An arginine on one of the target's helices does double duty at this site: it hydrogen-bonds to the starting binder and also provides a surface for the binder's leucines to lie against. Beside it runs a hydrophobic patch with a charged rim. The target is a DUF982 domain-containing protein from Rhizobiaceae, and the binder is a helical minibinder of 65 residues.

Target sequence: MSTIDPKHWSKPVTFRVGPGLTFTVTNTEDAARYLLDRWSGEAGPAHKMARQACLDVLAEGLEPEEARSAFIAACEEAGMEVMPEGFHTRPQPRPKKKKGW

Starting binder: PKKEEEEFIEMVEEIIKKLEKKGKKNFKKAKRFLLILIALFLTLPEKTTKKALKALKKAIKSIIA

Folding the sequences together gives this model.
């Protein structure tokens, strides 16, 4: 045993929480923690549905992707922009530049 | 507090005792996970309490096992 299954999602969710500030959630346990501890907006119906979905998933009564979908809806309800898939995993499309060249 | 809430609290107390007896191996991870479950449970509508409690008991048994 010793393993606590956080119910990982097949695809992460990256969302914007402020100007130039993004956060990424990859599993149901972290999504639940964010909904409970870090939520800066008002908790509306989608926030409640996301909490419900997370509990059901963590209790093995729902597929992990259901909590992912509900979390996205909660982010949109709070006005947080949800980034496209692969936003964070894109190849480095350009070389990095250093200041003072 | 409702009767279902009292049953839930008793179950949580029992689990915390068992986790402390098992030592520190997975205690921090188990504690964090349980605190999340408790918070989710307490913030949900009353009509889902029995269903959520049953699901919570199942998840907690898998942590202890």
């Amino acid at each position: 045993m010793s393993t606590i299954d956080p119910k990982h999602w097949s695809k992460p969710v990256t969302f914007r929480v402020g100007p130039g500030l993004t956060f990424t959630v990859t599993n149901t346990e972290d999504a639940a923690r964010y909904l409970l501890d870090r939520w800066s907006g008002e908790a509306g119906p989608a926030h409640k549905m996301a909490r419900q979905a997370c509990l059901d998933v963590l209790a093995e009564g729902l597929e992990p992707e259901e909590a992912r979908s509900a979390f996205i809806a909660a982010c949109e309800e709070a006005g947080m922009e949800v980034m496209p898939e692969g936003f964070h995993t894109r190849p480095q499309p350009r070389p990095k530049k250093k200041k003072g060249w | 507090p409702k009767k279902e809430e009292e049953e839930f609290i008793e179950m949580v107390e029992e689990i915390i005792k068992k986790l402390e007896k098992k030592g520190k191996k997975n205690f921090k991870k188990a504690k964090r996970f349980l605190l999340i479950l408790i918070a989710l449970f307490l913030t949900l509508p009353e009509k889902t309490t029995k269903k959520a409690l049953k699901a919570l008991k199942k998840a907690i048994k898998s942590i202890i096992a």

Every structure and binding effect here comes from computation, not measurement.

At the outset, the binder's helix 2 supplies most of the interface. Its Leu40 sits among target Ala32, Leu36, Cys54, Leu55 and that arginine, Arg51, while its Phe33 and Leu37 meet target Leu58. Helix 3 makes lighter contact. Each variant is built on the template, meaning the best design so far, and is compared with it.

## Variant 1: T48A

With T48A, predicted binding is essentially unchanged. Binder Thr48, on helix 3, rests against target Gln52, whereas alanine only grazes target Leu55. Elsewhere, binder Lys51 gains a salt bridge to target Asp56, which may offset the loss. The template keeps its threonine.

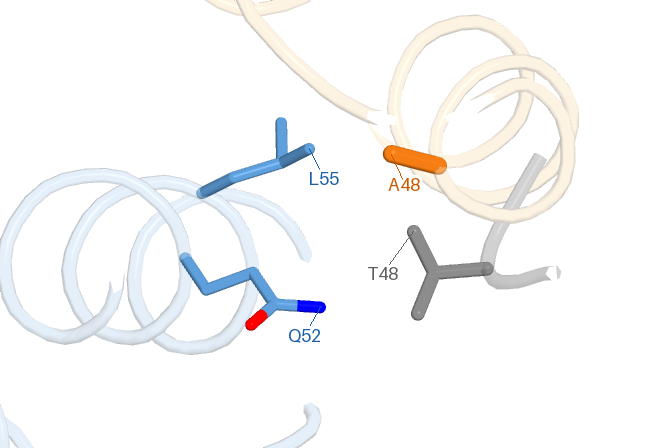
T48A beside target Gln52 and Leu55, with the old side chain in gray, the new one in orange and target residues in blue. Throughout, dashed lines are the polar contacts of just the one model drawn; the text counts only contacts that most of the models share.

## Variant 2: I36V, A39I, A59W

Together, I36V, A39I and A59W are predicted to weaken binding. In the template, binder Ile36 lies against target Glu29 and Arg33, binder Ala39 meets target Leu36, and binder Ala59 skims target Leu58 and Ala59. The variant cannot be placed reliably on the target. Crowding where the alanines were is one possibility, but no single mutation can be blamed.

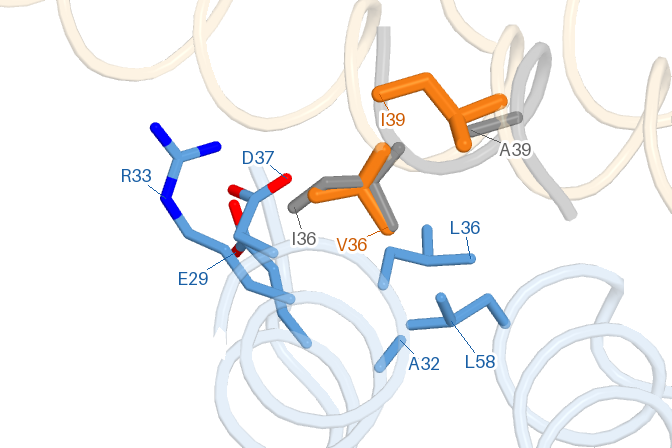
I36V and A39I, with target residues including Glu29, Arg33 and Leu36.

## Variant 3: L40Q, A59H

The pair L40Q and A59H is computed to be unfavorable, and the binding geometry becomes uncertain. Glutamine would put a polar amide in the largely hydrophobic pocket that binder Leu40 fills. That is a plausible cost, though the histidine on helix 3 may contribute.

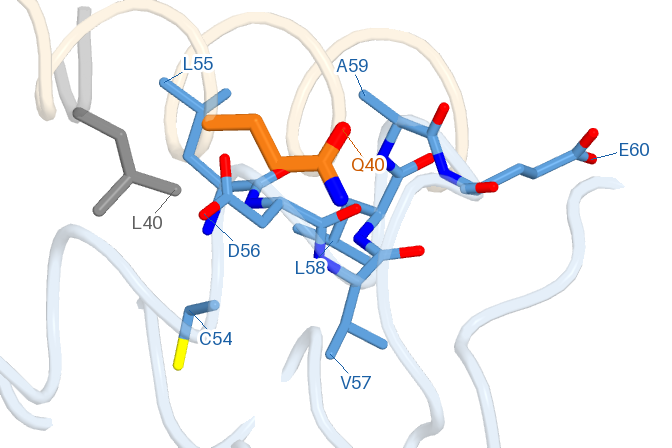
L40Q laid onto the template's pose, near target Cys54, Leu55 and Leu58.

## Variant 4: R32F, F41S

Combining R32F with F41S reduces predicted binding. Phenylalanine cannot keep binder Arg32's salt bridge to target Glu29, and serine removes a ring that brushes target Leu55. Either loss could matter, and there is no dependable model of the complex to distinguish them.

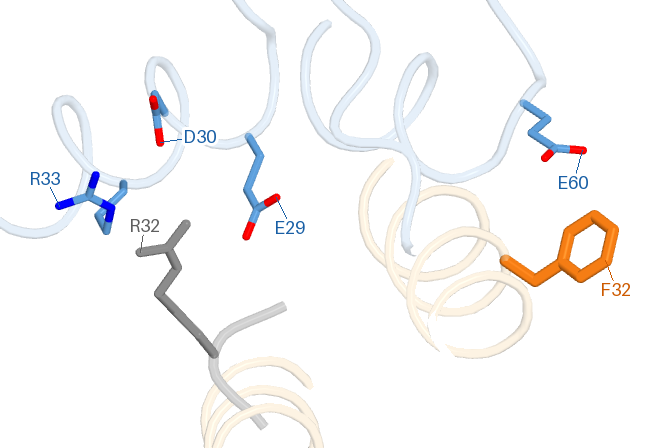
R32F superposed on the template's pose, near target Glu29, Asp30 and Arg33.

## Variant 5: N26D, A39L

N26D and A39L are predicted to weaken binding, and leave the binder's placement unresolved. Binder Asn26 is a loop residue without a lasting target contact, so suspicion falls on fitting a leucine where binder Ala39 meets target Leu36. An effect of the new charge on the loop remains possible.

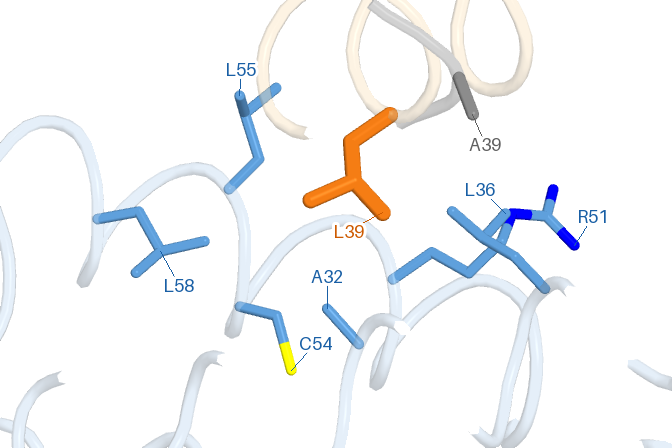
A39L, with target residues including Leu36, Arg51 and Leu55.

## Variant 6: A39M, L40F, P45D

With A39M, L40F and P45D, predicted binding is reduced. Two neighboring binder side chains grow beside target Leu36, and the loop loses the proline that leans on target Lys48. Overfilling the interface is a reasonable guess, but no trustworthy structure emerges to check it.

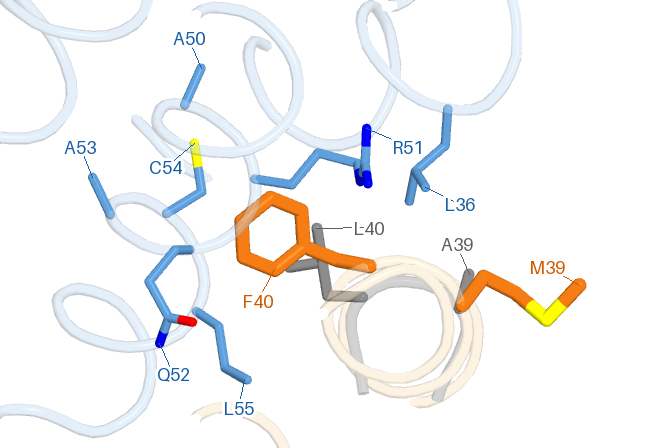
L40F and A39M laid onto the template's pose, near target Leu36, Arg51, Cys54 and Leu55.

## Variant 7: A30M

A30M is computed to be roughly neutral. At this helix 2 position, alanine and methionine both make only glancing contact with target Ile4, so the extra length seems to find little to hold. The starting design remains the template.

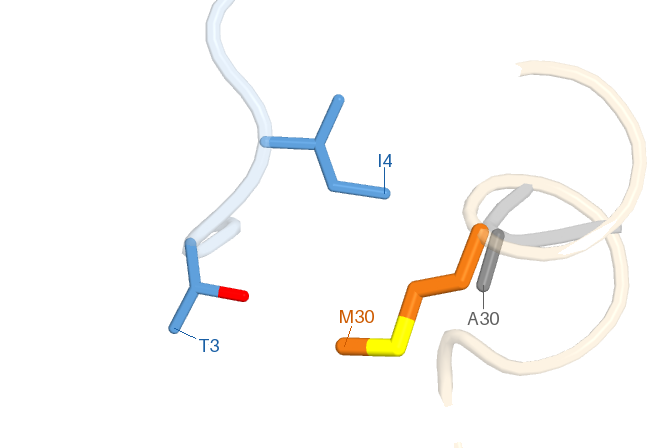
A30M beside target Thr3 and Ile4.

## Variant 8: A52R

A52R is predicted to strengthen binding. Binder Ala52, on helix 3, hardly reaches target Leu55. Arginine lies against that leucine and forms a salt bridge with target Asp56, while binder Leu56 gains contact with target Leu55 and Ala59. An aliphatic stem with a charged tip appears well suited to this boundary between hydrophobic and acidic surface. The variant becomes the template.

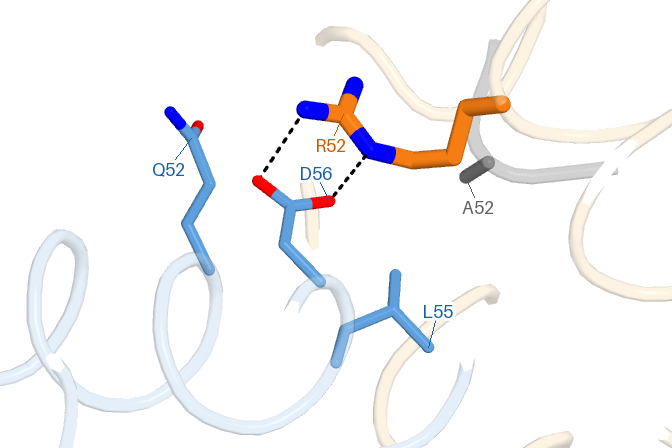
A52R with target Gln52, Leu55 and Asp56.

## Variant 9: I36L, A59K

With I36L and A59K, predicted binding is improved. Binder Leu36 keeps the isoleucine's contacts with target Glu29 and Arg33 and also reaches target Ala32. Binder Lys59 stays against target Ala59 and adds a salt bridge to target Glu60.

Either gain could outweigh the packing lost between binder Ala39 and target Leu36, and between binder Arg52 and target Leu55. Both mutations are carried forward.

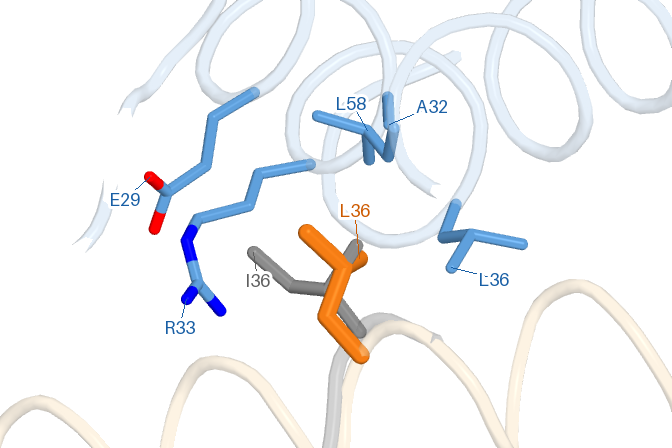
I36L among target Glu29, Ala32, Arg33, Leu36 and Leu58.

## Variant 10: L40F, F41L, K59L

The set L40F, F41L and K59L is computed to be strongly unfavorable, with no reliable arrangement of the complex. It removes the salt bridge to target Glu60, alters a contact with target Leu55 and puts a ring in the central pocket. Both variants carrying L40F fare worse, which suggests a poor fit, although neither isolates it.

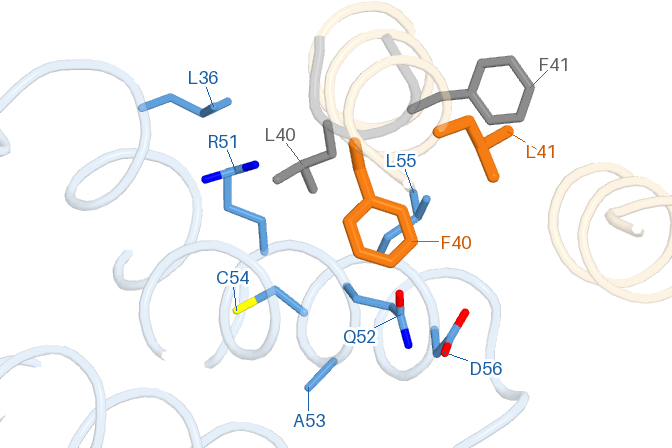
L40F and F41L superposed on the template's pose, near target Leu36, Arg51 and Leu55.

## Variant 11: F33E, L56F

F33E with L56F is predicted to weaken binding greatly. In the template, binder Phe33 covers target Ile4 and Leu58, and binder Leu56 meets target Leu55 and Ala59. Burying a carboxylate in place of the ring would probably be costly, and the new phenylalanine may crowd its neighbors. The variant's own contacts are too uncertain to read.

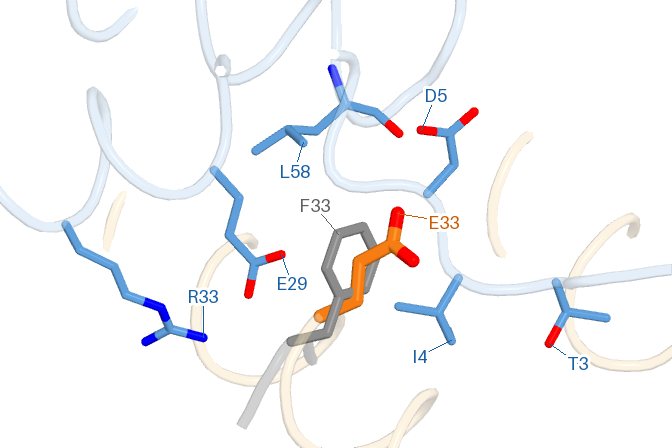
F33E, with target residues including Ile4, Glu29 and Leu58.

## Variant 12: K29R, T43S, T48E

With K29R, T43S and T48E, predicted binding is greatly improved. Where binder Lys29 only grazes target Ile4, arginine lies against it, hydrogen-bonds to its backbone and forms a salt bridge with target Glu29, despite the nearby positive charge of target Arg33.

Binder Ser43 gives up the threonine's packing but preserves the hydrogen bonds to target Arg51. Binder Glu48 meets target Gln52, where the template's threonine has no stable contact. The arginine's network looks the likeliest source of the gain, but the mutations are not separated, and all three enter the template.

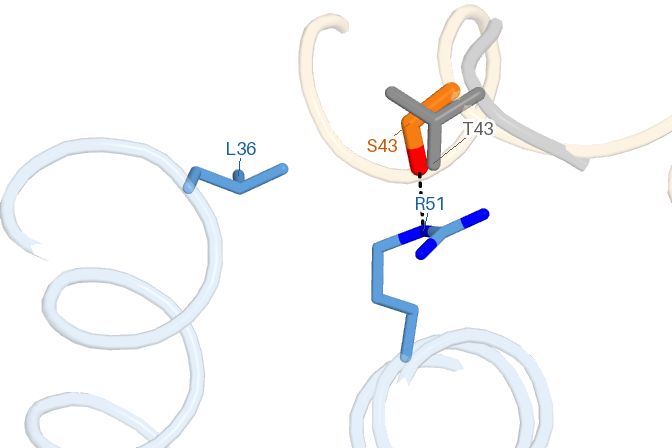
T43S beside target Leu36 and Arg51.

## Variant 13: K24A, A65N

The combination of K24A and A65N is computed to be favorable. Binder Ala24, in a loop, just brushes target Met1, where lysine makes no persistent contact. The binder's last residue has no regular target partner before or after. The contacts do not explain the gain, but both mutations are kept.

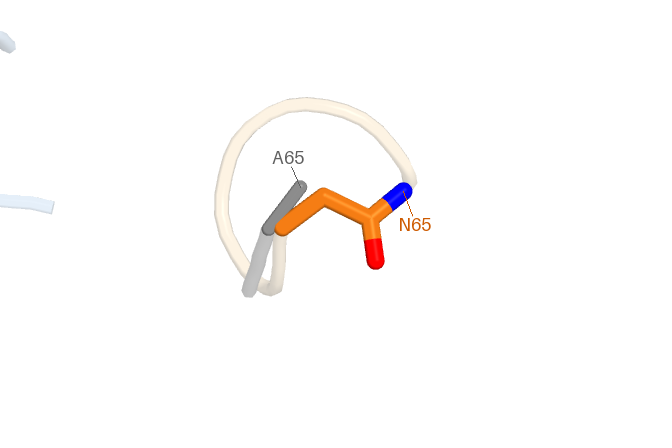
A65N, with no target residue close enough to be drawn.

## Variant 14: L36M, P45Y

L36M and P45Y sharply reduce predicted binding. Methionine keeps target Arg33 but trades target Glu29 and Ala32 for Leu58. Tyrosine hydrogen-bonds to target Gln52 in place of the proline's contact with target Lys48. Binder Arg52 loses its salt bridge, and Phe8 and Met11 of the binder's helix 1 now touch the target, suggesting that the whole binder has shifted.

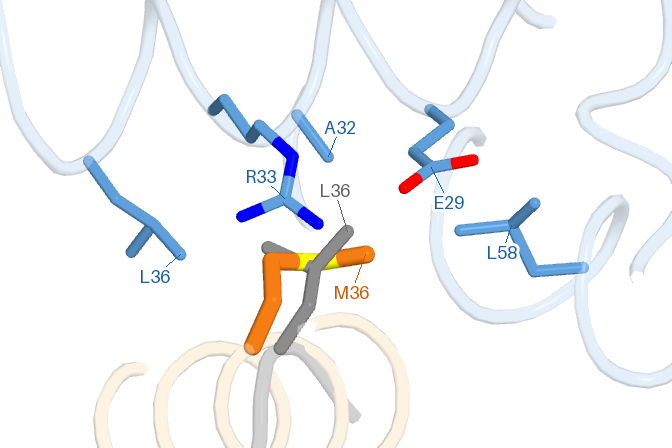
L36M among target Glu29, Ala32, Arg33, Leu36 and Leu58.

## Variant 15: K61R, I63L

After K61R and I63L, predicted binding is about the same. Neither side chain at binder position 61 engages the target consistently. Binder Leu63 sits more firmly against target Ile4 than isoleucine does, apparently to little effect. The template stays as it is.

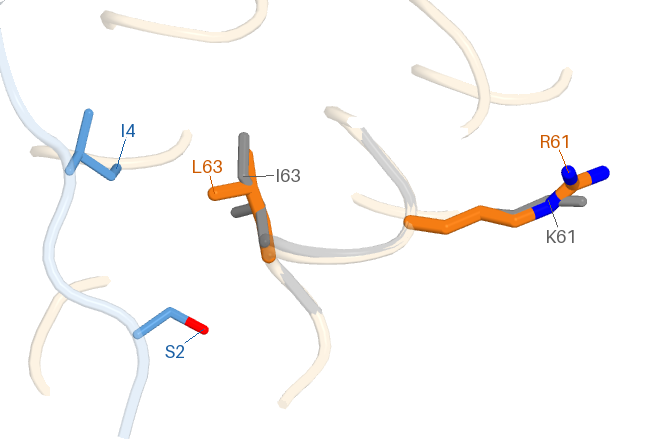
I63L and K61R, with target Ser2 and Ile4.

## Variant 16: L19P, L44Q

L19P and L44Q together are computed to be highly unfavorable. Binder Leu44 lies against target Arg51 and Gln52. Glutamine keeps the latter contact but exchanges the former for a hydrogen bond to the arginine's backbone, and binder Arg32, Glu48 and Arg52 lose some packing. Binder position 19 does not engage the target, yet proline there could disrupt helix 1, so the cost may lie in the fold, the interface or both.

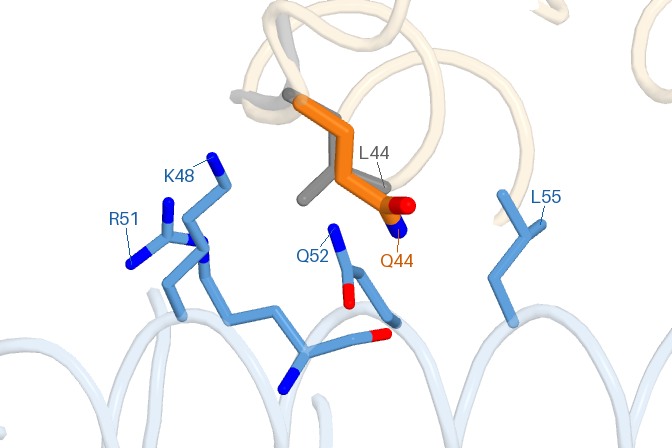
L44Q with target Lys48, Arg51, Gln52 and Leu55.

## Variant 17: K25N, R29Y

K25N with R29Y is predicted to weaken binding. Tyrosine retains none of binder Arg29's interactions with target Ile4 and Glu29, while asparagine loses only a faint touch on target Met1. This supports a role for the arginine without isolating it. Neither mutation is kept.

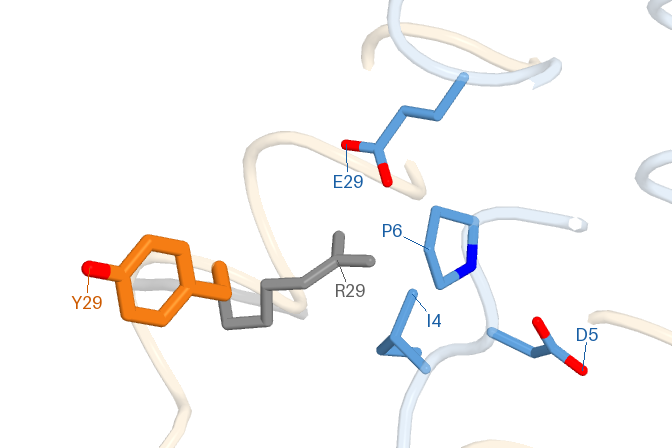
R29Y near target Ile4, Asp5, Pro6 and Glu29.

## The resulting design

Variant 13 is the best overall, with predicted binding greatly improved over the start and a confidently modelled interface. It carries K24A, K29R, I36L, T43S, T48E, A52R, A59K and A65N.

Final binder: PKKEEEEFIEMVEEIIKKLEKKGAKNFKRAKRFLLLLIALFLSLPEKETKKRLKALKKKIKSIIN

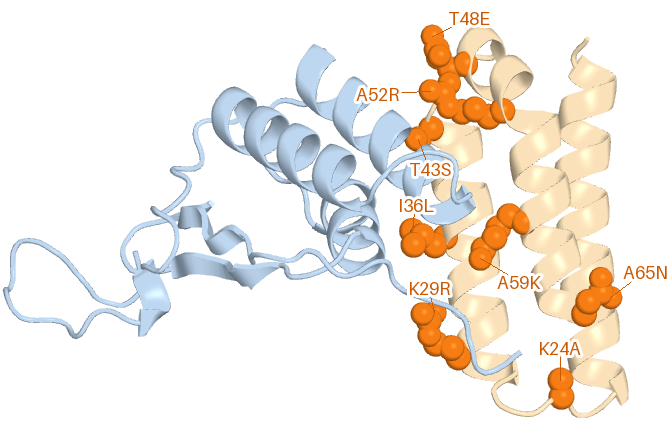
The final complex, with the target in pale blue, the binder in pale orange and side chains that differ from the start as orange spheres.

## What this target wants

The predictions favor a closely fitted hydrophobic center. Binder Leu40 fills the pocket beside target Cys54 and Leu55, binder Phe33 and Leu37 cover target Leu58, and leucines at binder positions 36, 44 and 56 extend the packing. A small hydroxyl side chain at binder position 43, serine or threonine, hydrogen-bonds to target Arg51.

Around that center, they favor long, positively charged side chains that reach the acidic rim: binder Arg29 to target Glu29 and the Ile4 backbone, binder Arg52 to target Asp56, and binder Lys59 to target Glu60. Of these, only Arg52 is supported by a single mutation.

They disfavor polar or charged replacements at binder positions 33, 40 and 44, aromatic rings at 29 and 40, larger side chains at 39, replacement of Pro45, and proline within helix 1. Each of those changes comes paired with others, so they are best treated as likely liabilities while keeping the hydrophobic center intact and the rim charges paired.